Side-chain replacements in a minibinder against an Escherichia coli WYL domain-containing protein

Target sequence: GIARILPLRNGRLITCLTDNQEPSPCLIWLPAPNITATFPECFSQLILAIRQCIHISLMTERWYPSLEPCRLIYYSGSWYLIALQKGKLQVFPLADIKSVSLTSERFERRGHIHSLVAEERFISALPHFPFIHKLINTFNL

Starting binder, 74 residues: SYFEKMSLKELKKMLKILKKNKKKAEKLQDMFKNDKSGMSKLAKEYFLDLLKIALKKVNRNIKTVKELIKEKSQ

Structure prediction before any mutation:
């Protein structure tokens, strides 16, 4: 679907795939993704989990049994899932996600985290994450 | 370890890569430490914590590679 433009924090941020409820599960930093692009099946599951405040299990190169999904962010050609693991912030490029499962556990939305992850300085720093993550995980003994 | 299987030539090449990555990571660390744009404390701490872990691992790998170069050069 086409992204719906909602109040922009700095004129470059929009929300999408929502019924106008705040906070939006998706933030798009312009320019927007290709309108004809298909979203992976996990995208719908992540949206549901964020809206319903449901913990997810996530498989990437490792297994994450319980995460609080906070928001999906599109920046500079890539989608990122922002989540909490035991209260600590975690970033997952959607390209690295192999599977998502919703759990039966709910959580309370953390308003301060939603505000933090919408900050321009946080969003613009997301492209550094793949480099940092590579250094942490390369040559594990 | 993975590095133990490398030749002396490969180890020297790897050391250059590790040192380059260390410098890049240190530059990022300085960027986040010196950020005056108003990035929240939580966001800074997140990236700085990750960079601390990354630099610890890179430094450990540099130490290991340097030791292996010394051993294979004897």
């Amino acid at each position: 679907g086409i992204a719906r433009i909602l109040p922009l924090r700095n004129g470059r941020l929009i929300t999408c795939l929502t019924d106008n409820q705040e906070p939006s599960p998706c933030l798009i930093w312009l320019p927007a993704p290709n309108i004809t692009a298909t979203f992976p099946e996990c995208f719908s599951q992540l949206i549901l989990a964020i809206r319903q405040c449901i913990h997810i299990s996530l498989m990437t190169e490792r297994w994450y049994p319980s995460l609080e999904p906070c928001r999906l962010i599109y920046y500079s050609g890539s989608w990122y899932l922002i989540a909490l693991q035991k209260g600590k912030l975690q970033v997952f490029p959607l390209a690295d996600i192999k599977s998502v499962s919703l759990t039966s556990e709910r959580f309370e939305r953390r308003g301060h985290i939603h505000s933090l992850v919408a900050e321009e300085r946080f969003i613009s720093a997301l492209p550094h994450f793949p480099f940092i993550h590579k250094l942490i995980n390369t040559f594990n003994l | 370890s993975y590095f133990e299987k490398m030749s002396l030539k490969e180890l020297k090449k790897m050391l250059k890569i590790l040192k380059k990555n260390k410098k890049k990571a240190e530059k990022l660390q300085d960027m986040f430490k010196n950020d005056k744009s108003g990035m929240s404390k939580l966001a800074k701490e997140y990236f700085l914590d990750l960079l601390k872990i990354a630099l610890k691992k890179v430094n450990r790998n540099i130490k290991t590679v340097k030791e292996l170069i010394k051993e294979k050069s004897q």

The binder lies across a largely hydrophobic surface near the target's C-terminus. Its first helix covers target H128, F131 and L135, while its second runs from target L89 and L116 past F129 and I132 to I136. The connecting loop meets target E119 and R121, and the N-terminus rests against target F139. All structures and binding effects here are a prediction model's estimates, not measurements.

1. The D35E, S37W, L42K variant is predicted to engage the target about as strongly as the starting design. Loop residue E35 gains a salt bridge to target R121, but W37 loses serine's hydrogen bond to that arginine. In helix 2, K42 only grazes target L116, where leucine nestled. Gains and losses may cancel, and the start is retained.

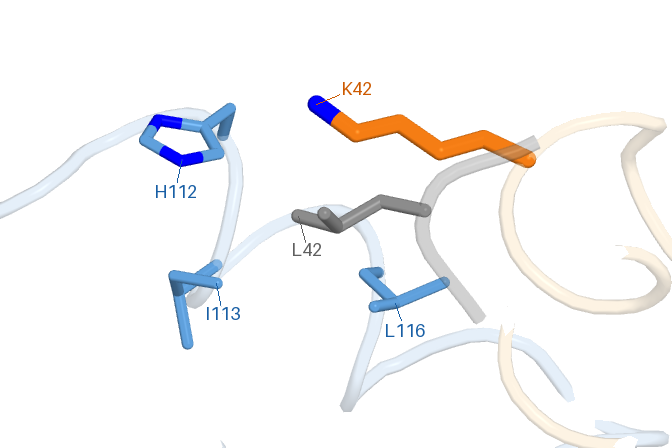
L42K near target H112, I113 and L116, with the old side chain gray, the new one orange and target residues blue. Only one of the repeated predictions is pictured each time, with dashes for its possible hydrogen bonds; the description keeps to bonds found in a majority of the models.

2. With N21Q in place, predicted binding is about the same as for the start. The longer amide in helix 1 keeps target L135 but loses F131, apparently at little cost. It is not kept.

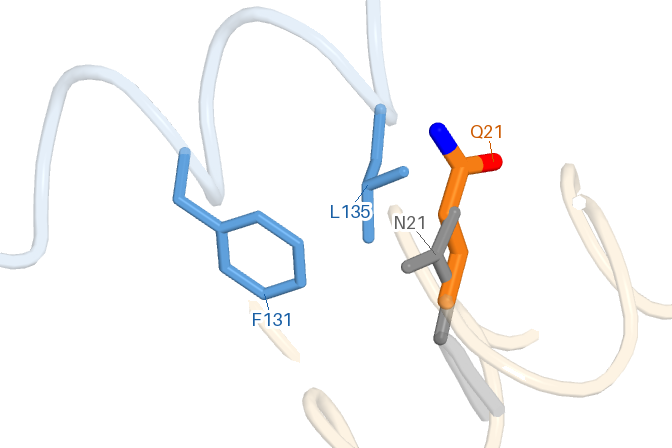
N21Q beside target F131 and L135.

3. The computed affinity of the A54K variant comes out behind the starting design's. Alanine in helix 2 sits against target L135. Lysine instead reaches target I136 and hydrogen-bonds to N140, and the binder adopts a different pose. The long side chain probably cannot fit the original arrangement, and it is dropped.

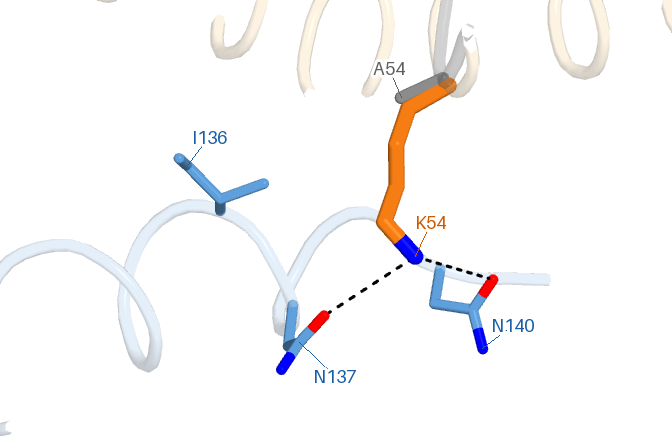
A54K with target I136, N137 and N140, the old binder overlaid on the new pose.

4. Next come N21D, F47I and I53Q, which together help predicted binding. D21 keeps target F131 and L135, and Q53 in helix 2 keeps I136. In the same helix, position 47 trades target F122 and A125 for F129, while binder F32 gains target H128. A better hydrophobic fit is plausible, but no single replacement can be credited. All three carry forward as the best design so far.

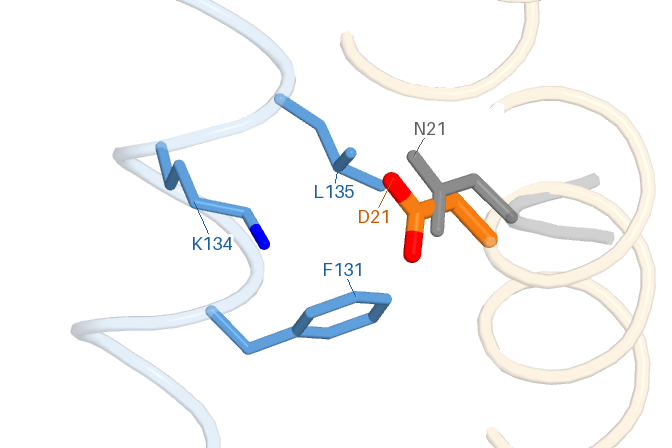
N21D among target F131, K134 and L135.

5. Assessed for binding, the N61H variant is predicted to match the best design so far. Asparagine in helix 2 only brushes target T138, F139 and L141, whereas the histidine ring settles against F139. This peripheral contact seems to add little and is not kept.

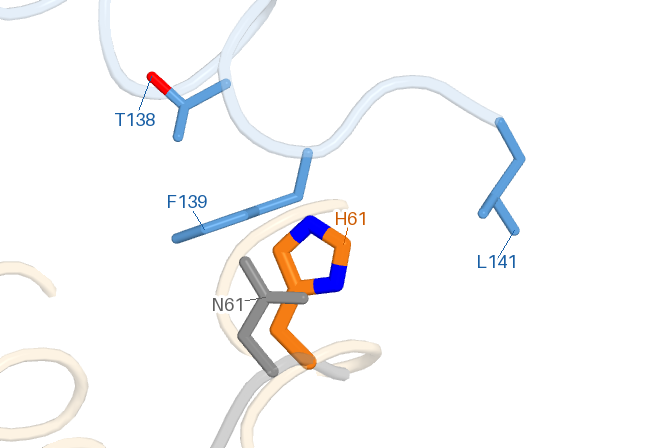
N61H near target T138, F139 and L141.

6. The Y2D, S40N, A54V variant is predicted to engage the target far less strongly than the best design so far. Previously, Y2 lay against target F139, loop residue S40 skimmed L116 and E119, and A54 met L135. The variant cannot be placed reliably, so its contacts offer no explanation. It is discarded.

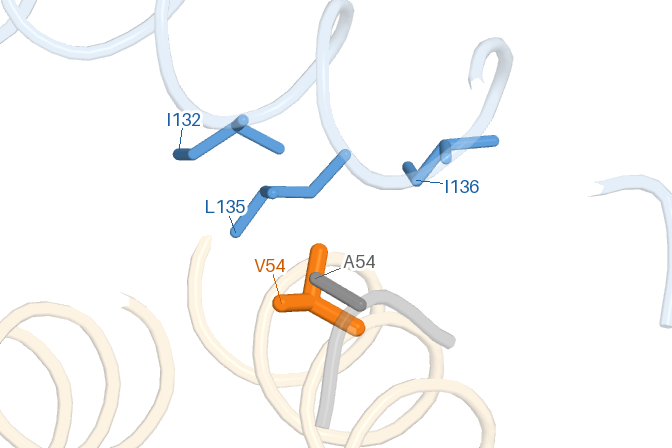
A54V with target I132, L135 and I136.

7. With A54V alone in place, predicted binding is far weaker than for the best design so far. Valine touches target I132 and I136 as well as L135, yet its branched bulk may crowd closely fitted helices. This replacement could suffice to explain variant 6. Taken with the lysine result, it suggests that position 54 needs to be small. Alanine stays.

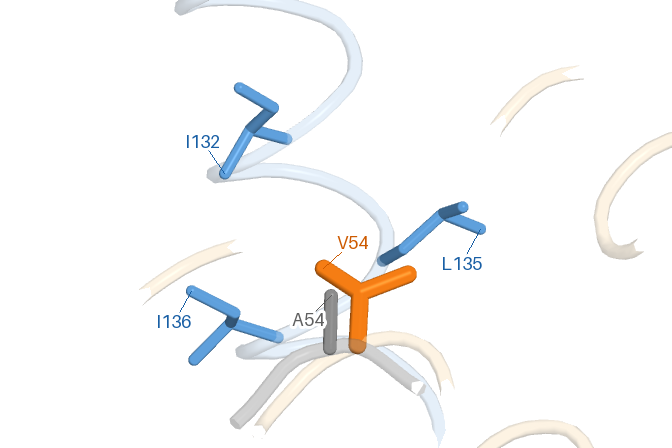
A54V on its own, beside target I132, L135 and I136.

8. The computed affinity of the S1N variant comes out even with the best design so far. Neither residue at the binder's N-terminal tip makes lasting contact with the target, which probably explains the indifference. Serine stays.

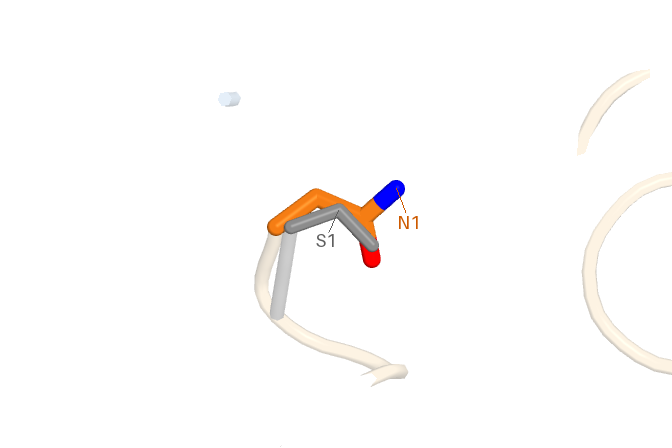
S1N, the old binder overlaid on the new pose, with no target residue near enough to draw.

9. Consider Y46V, which improves predicted binding over the best design so far. Tyrosine in helix 2 contacts target L89, Q90 and F129 and hydrogen-bonds to the V91 backbone. Valine only grazes L89 and L116, and binder F32 loses target H128. These losses do not explain the gain, though a compact side chain may let the helix seat more easily. V46 carries forward.

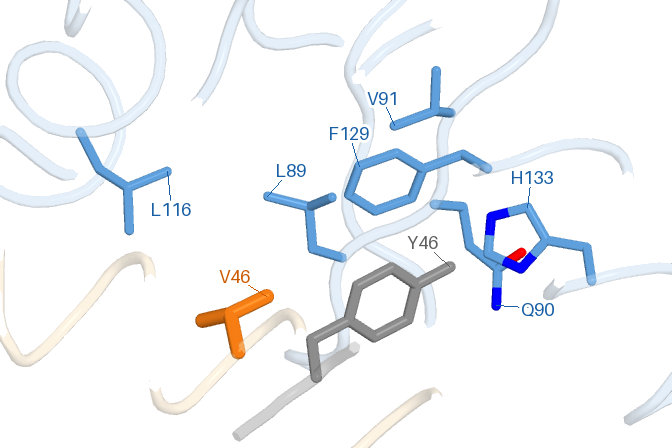
Y46V amid target L89, Q90, V91, L116 and F129.

10. The V46H variant is expected to bind less strongly than the best design so far. Histidine makes fuller contact with target L89 than valine does, and binder D49 gains a salt bridge to target K88. As with tyrosine, a ring with polar atoms may suit this hydrophobic spot less well than valine. V46 stays.

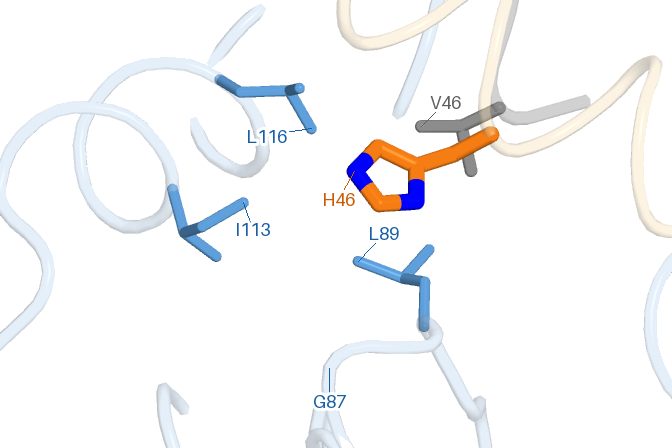
V46H near target L89, I113 and L116.

11. The I47A variant is predicted to engage the target as strongly as the best design so far. Alanine still reaches target F129. Helix 1 gains contacts with target H128 and I132 but loses A125, and the loop loses contacts with R121. The interface seems to adjust around the smaller residue without net benefit, so I47 stays.

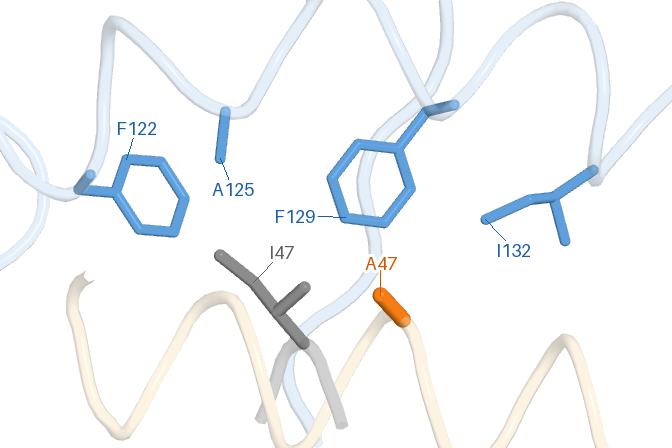
I47A with target F122, A125, F129 and I132.

12. With M39Y in place, predicted binding is stronger than for the best design so far. Methionine in the loop leans on target R121, whereas tyrosine lies over S124 and A125 and hydrogen-bonds to H128. Binder S40 exchanges its hydrogen bond with target E119 for a backbone-to-backbone bond with R121, and S37 loses its bond to R121. Binder L28 moves from target F131 to I132, and F32 regains H128. The ring and hydroxyl plausibly anchor the loop to the target helix. Y39 carries forward.

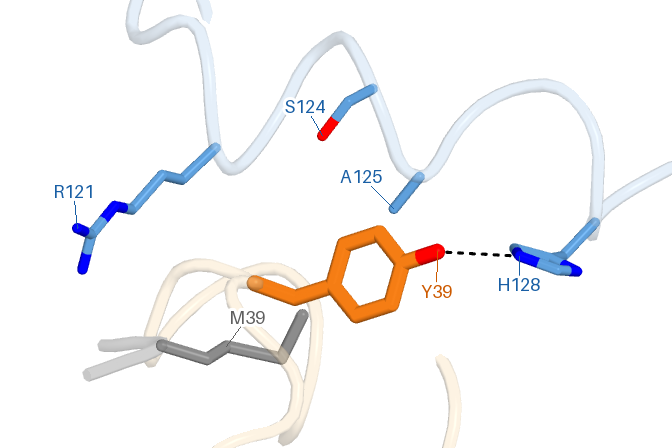
M39Y with target R121, S124, A125 and H128, the old binder overlaid on the new pose.

13. The computed affinity of the Q53W variant comes out level with the best design so far. Tryptophan keeps glutamine's contact with target I136 and adds R62, but binder K57 loses its hydrogen bond to the target I136 backbone. These may offset each other, and Q53 stays.

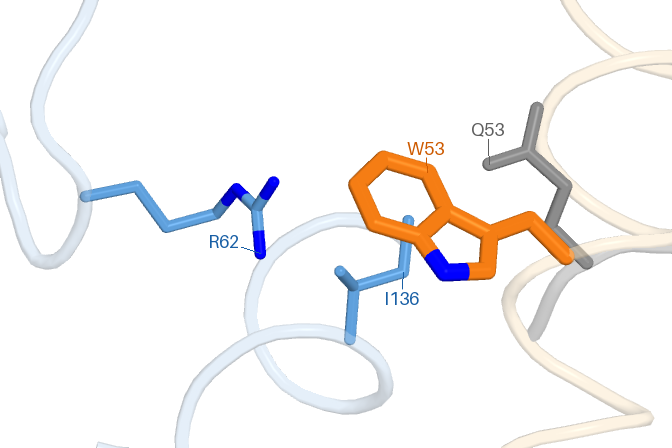
Q53W beside target R62 and I136.

14. Take L42K, V46F and L51F, all in helix 2. Together they greatly weaken predicted binding relative to the best design so far. Position 42 leaves target L89, L116 and F122 for E120 and R121. Position 46 leaves L89 and spreads across R121, F122, A125, F129 and I132, while position 51 moves from I132 to L135. The pose shifts, and binder Y39 loses target S124 and A125. Added bulk and charge may dislodge the helix, but their shares cannot be separated. None is kept.

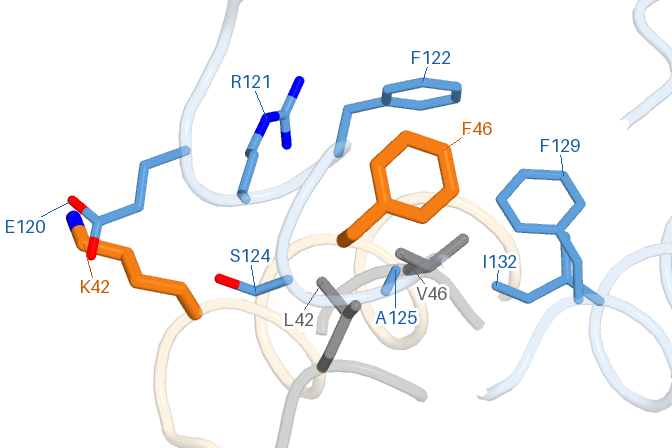
V46F and L42K near target E120, R121, F122, A125, F129 and I132, the old binder overlaid on the new pose.

15. The D49T variant is expected to bind about as strongly as the best design so far. Aspartate in helix 2 forms a salt bridge with target K88, whereas threonine has no persistent partner. The bridge seems dispensable, perhaps because water competes for it. D49 stays.

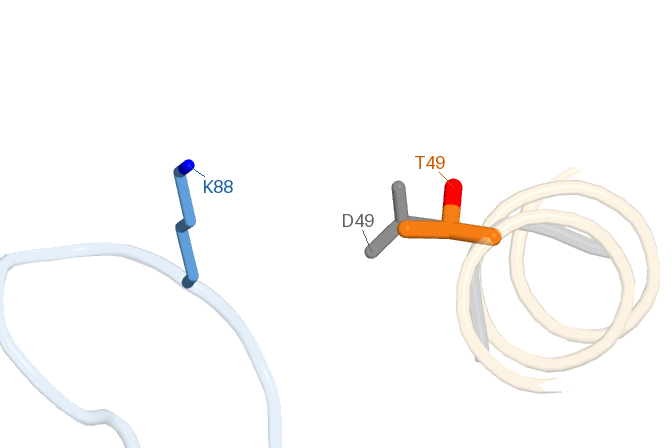
D49T beside target K88.

16. The F32W variant is predicted to engage the target far less strongly than the best design so far. Phenylalanine in helix 1 covers target A125 and H128, while tryptophan keeps A125 but trades H128 for R121. Binder Y39 loses target S124 and A125, and L28 slips from I132 back to F131. The larger ring probably disrupts the arrangement around Y39. F32 stays.

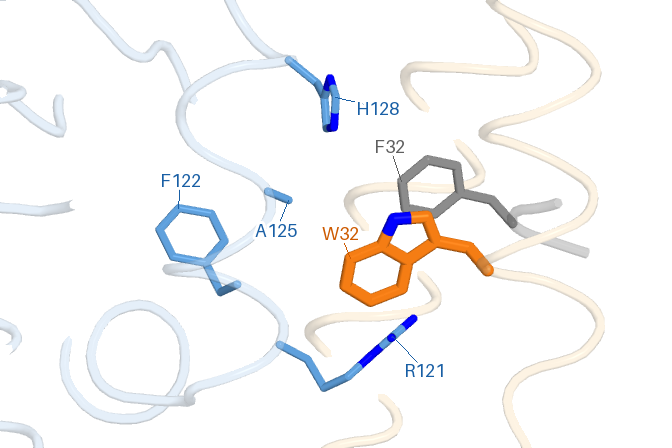
F32W with target R121, F122, A125 and H128.

The best design overall is variant 12, carrying N21D, M39Y, Y46V, F47I and I53Q. Its predicted binding is far stronger than the start's, and its interface is modelled with confidence.

Final sequence: SYFEKMSLKELKKMLKILKKDKKKAEKLQDMFKNDKSGYSKLAKEVILDLLKQALKKVNRNIKTVKELIKEKSQ

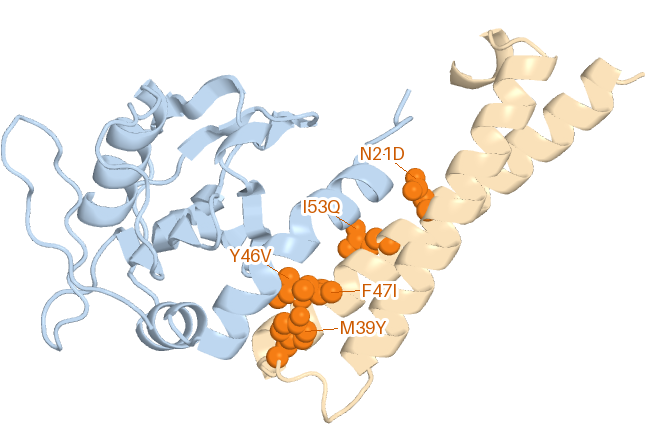
The whole final complex, target pale blue and binder pale orange, with side chains that differ from the start as orange spheres.

For this target, the predictions favor a closely fitted aliphatic face on helix 2. Binder L42, A43, V46, I47, L50, L51 and A54 cover target L89, L116, F122, F129, I132, L135 and I136. Position 54 does best with alanine and position 46 with compact, nonpolar valine, while 47 tolerates alanine as well as isoleucine. Around target S124, A125 and H128, the favored pair is phenylalanine at binder 32 and hydrogen-bonding tyrosine at 39, with L28 alongside.

At the edges, binder Y2, F3 and M14 surround target F139, D21 forms a salt bridge with target K134, and K57 hydrogen-bonds to the target I136 backbone and N140, though their individual worth is not established. Binder positions 1, 49, 53 and 61 tolerate the single replacements tried. The predictions argue against valine or lysine at 54, tyrosine or histidine at 46, tryptophan at 32, and the combination of L42K, V46F and L51F. On this surface, extra contacts alone are a poor guide to predicted affinity.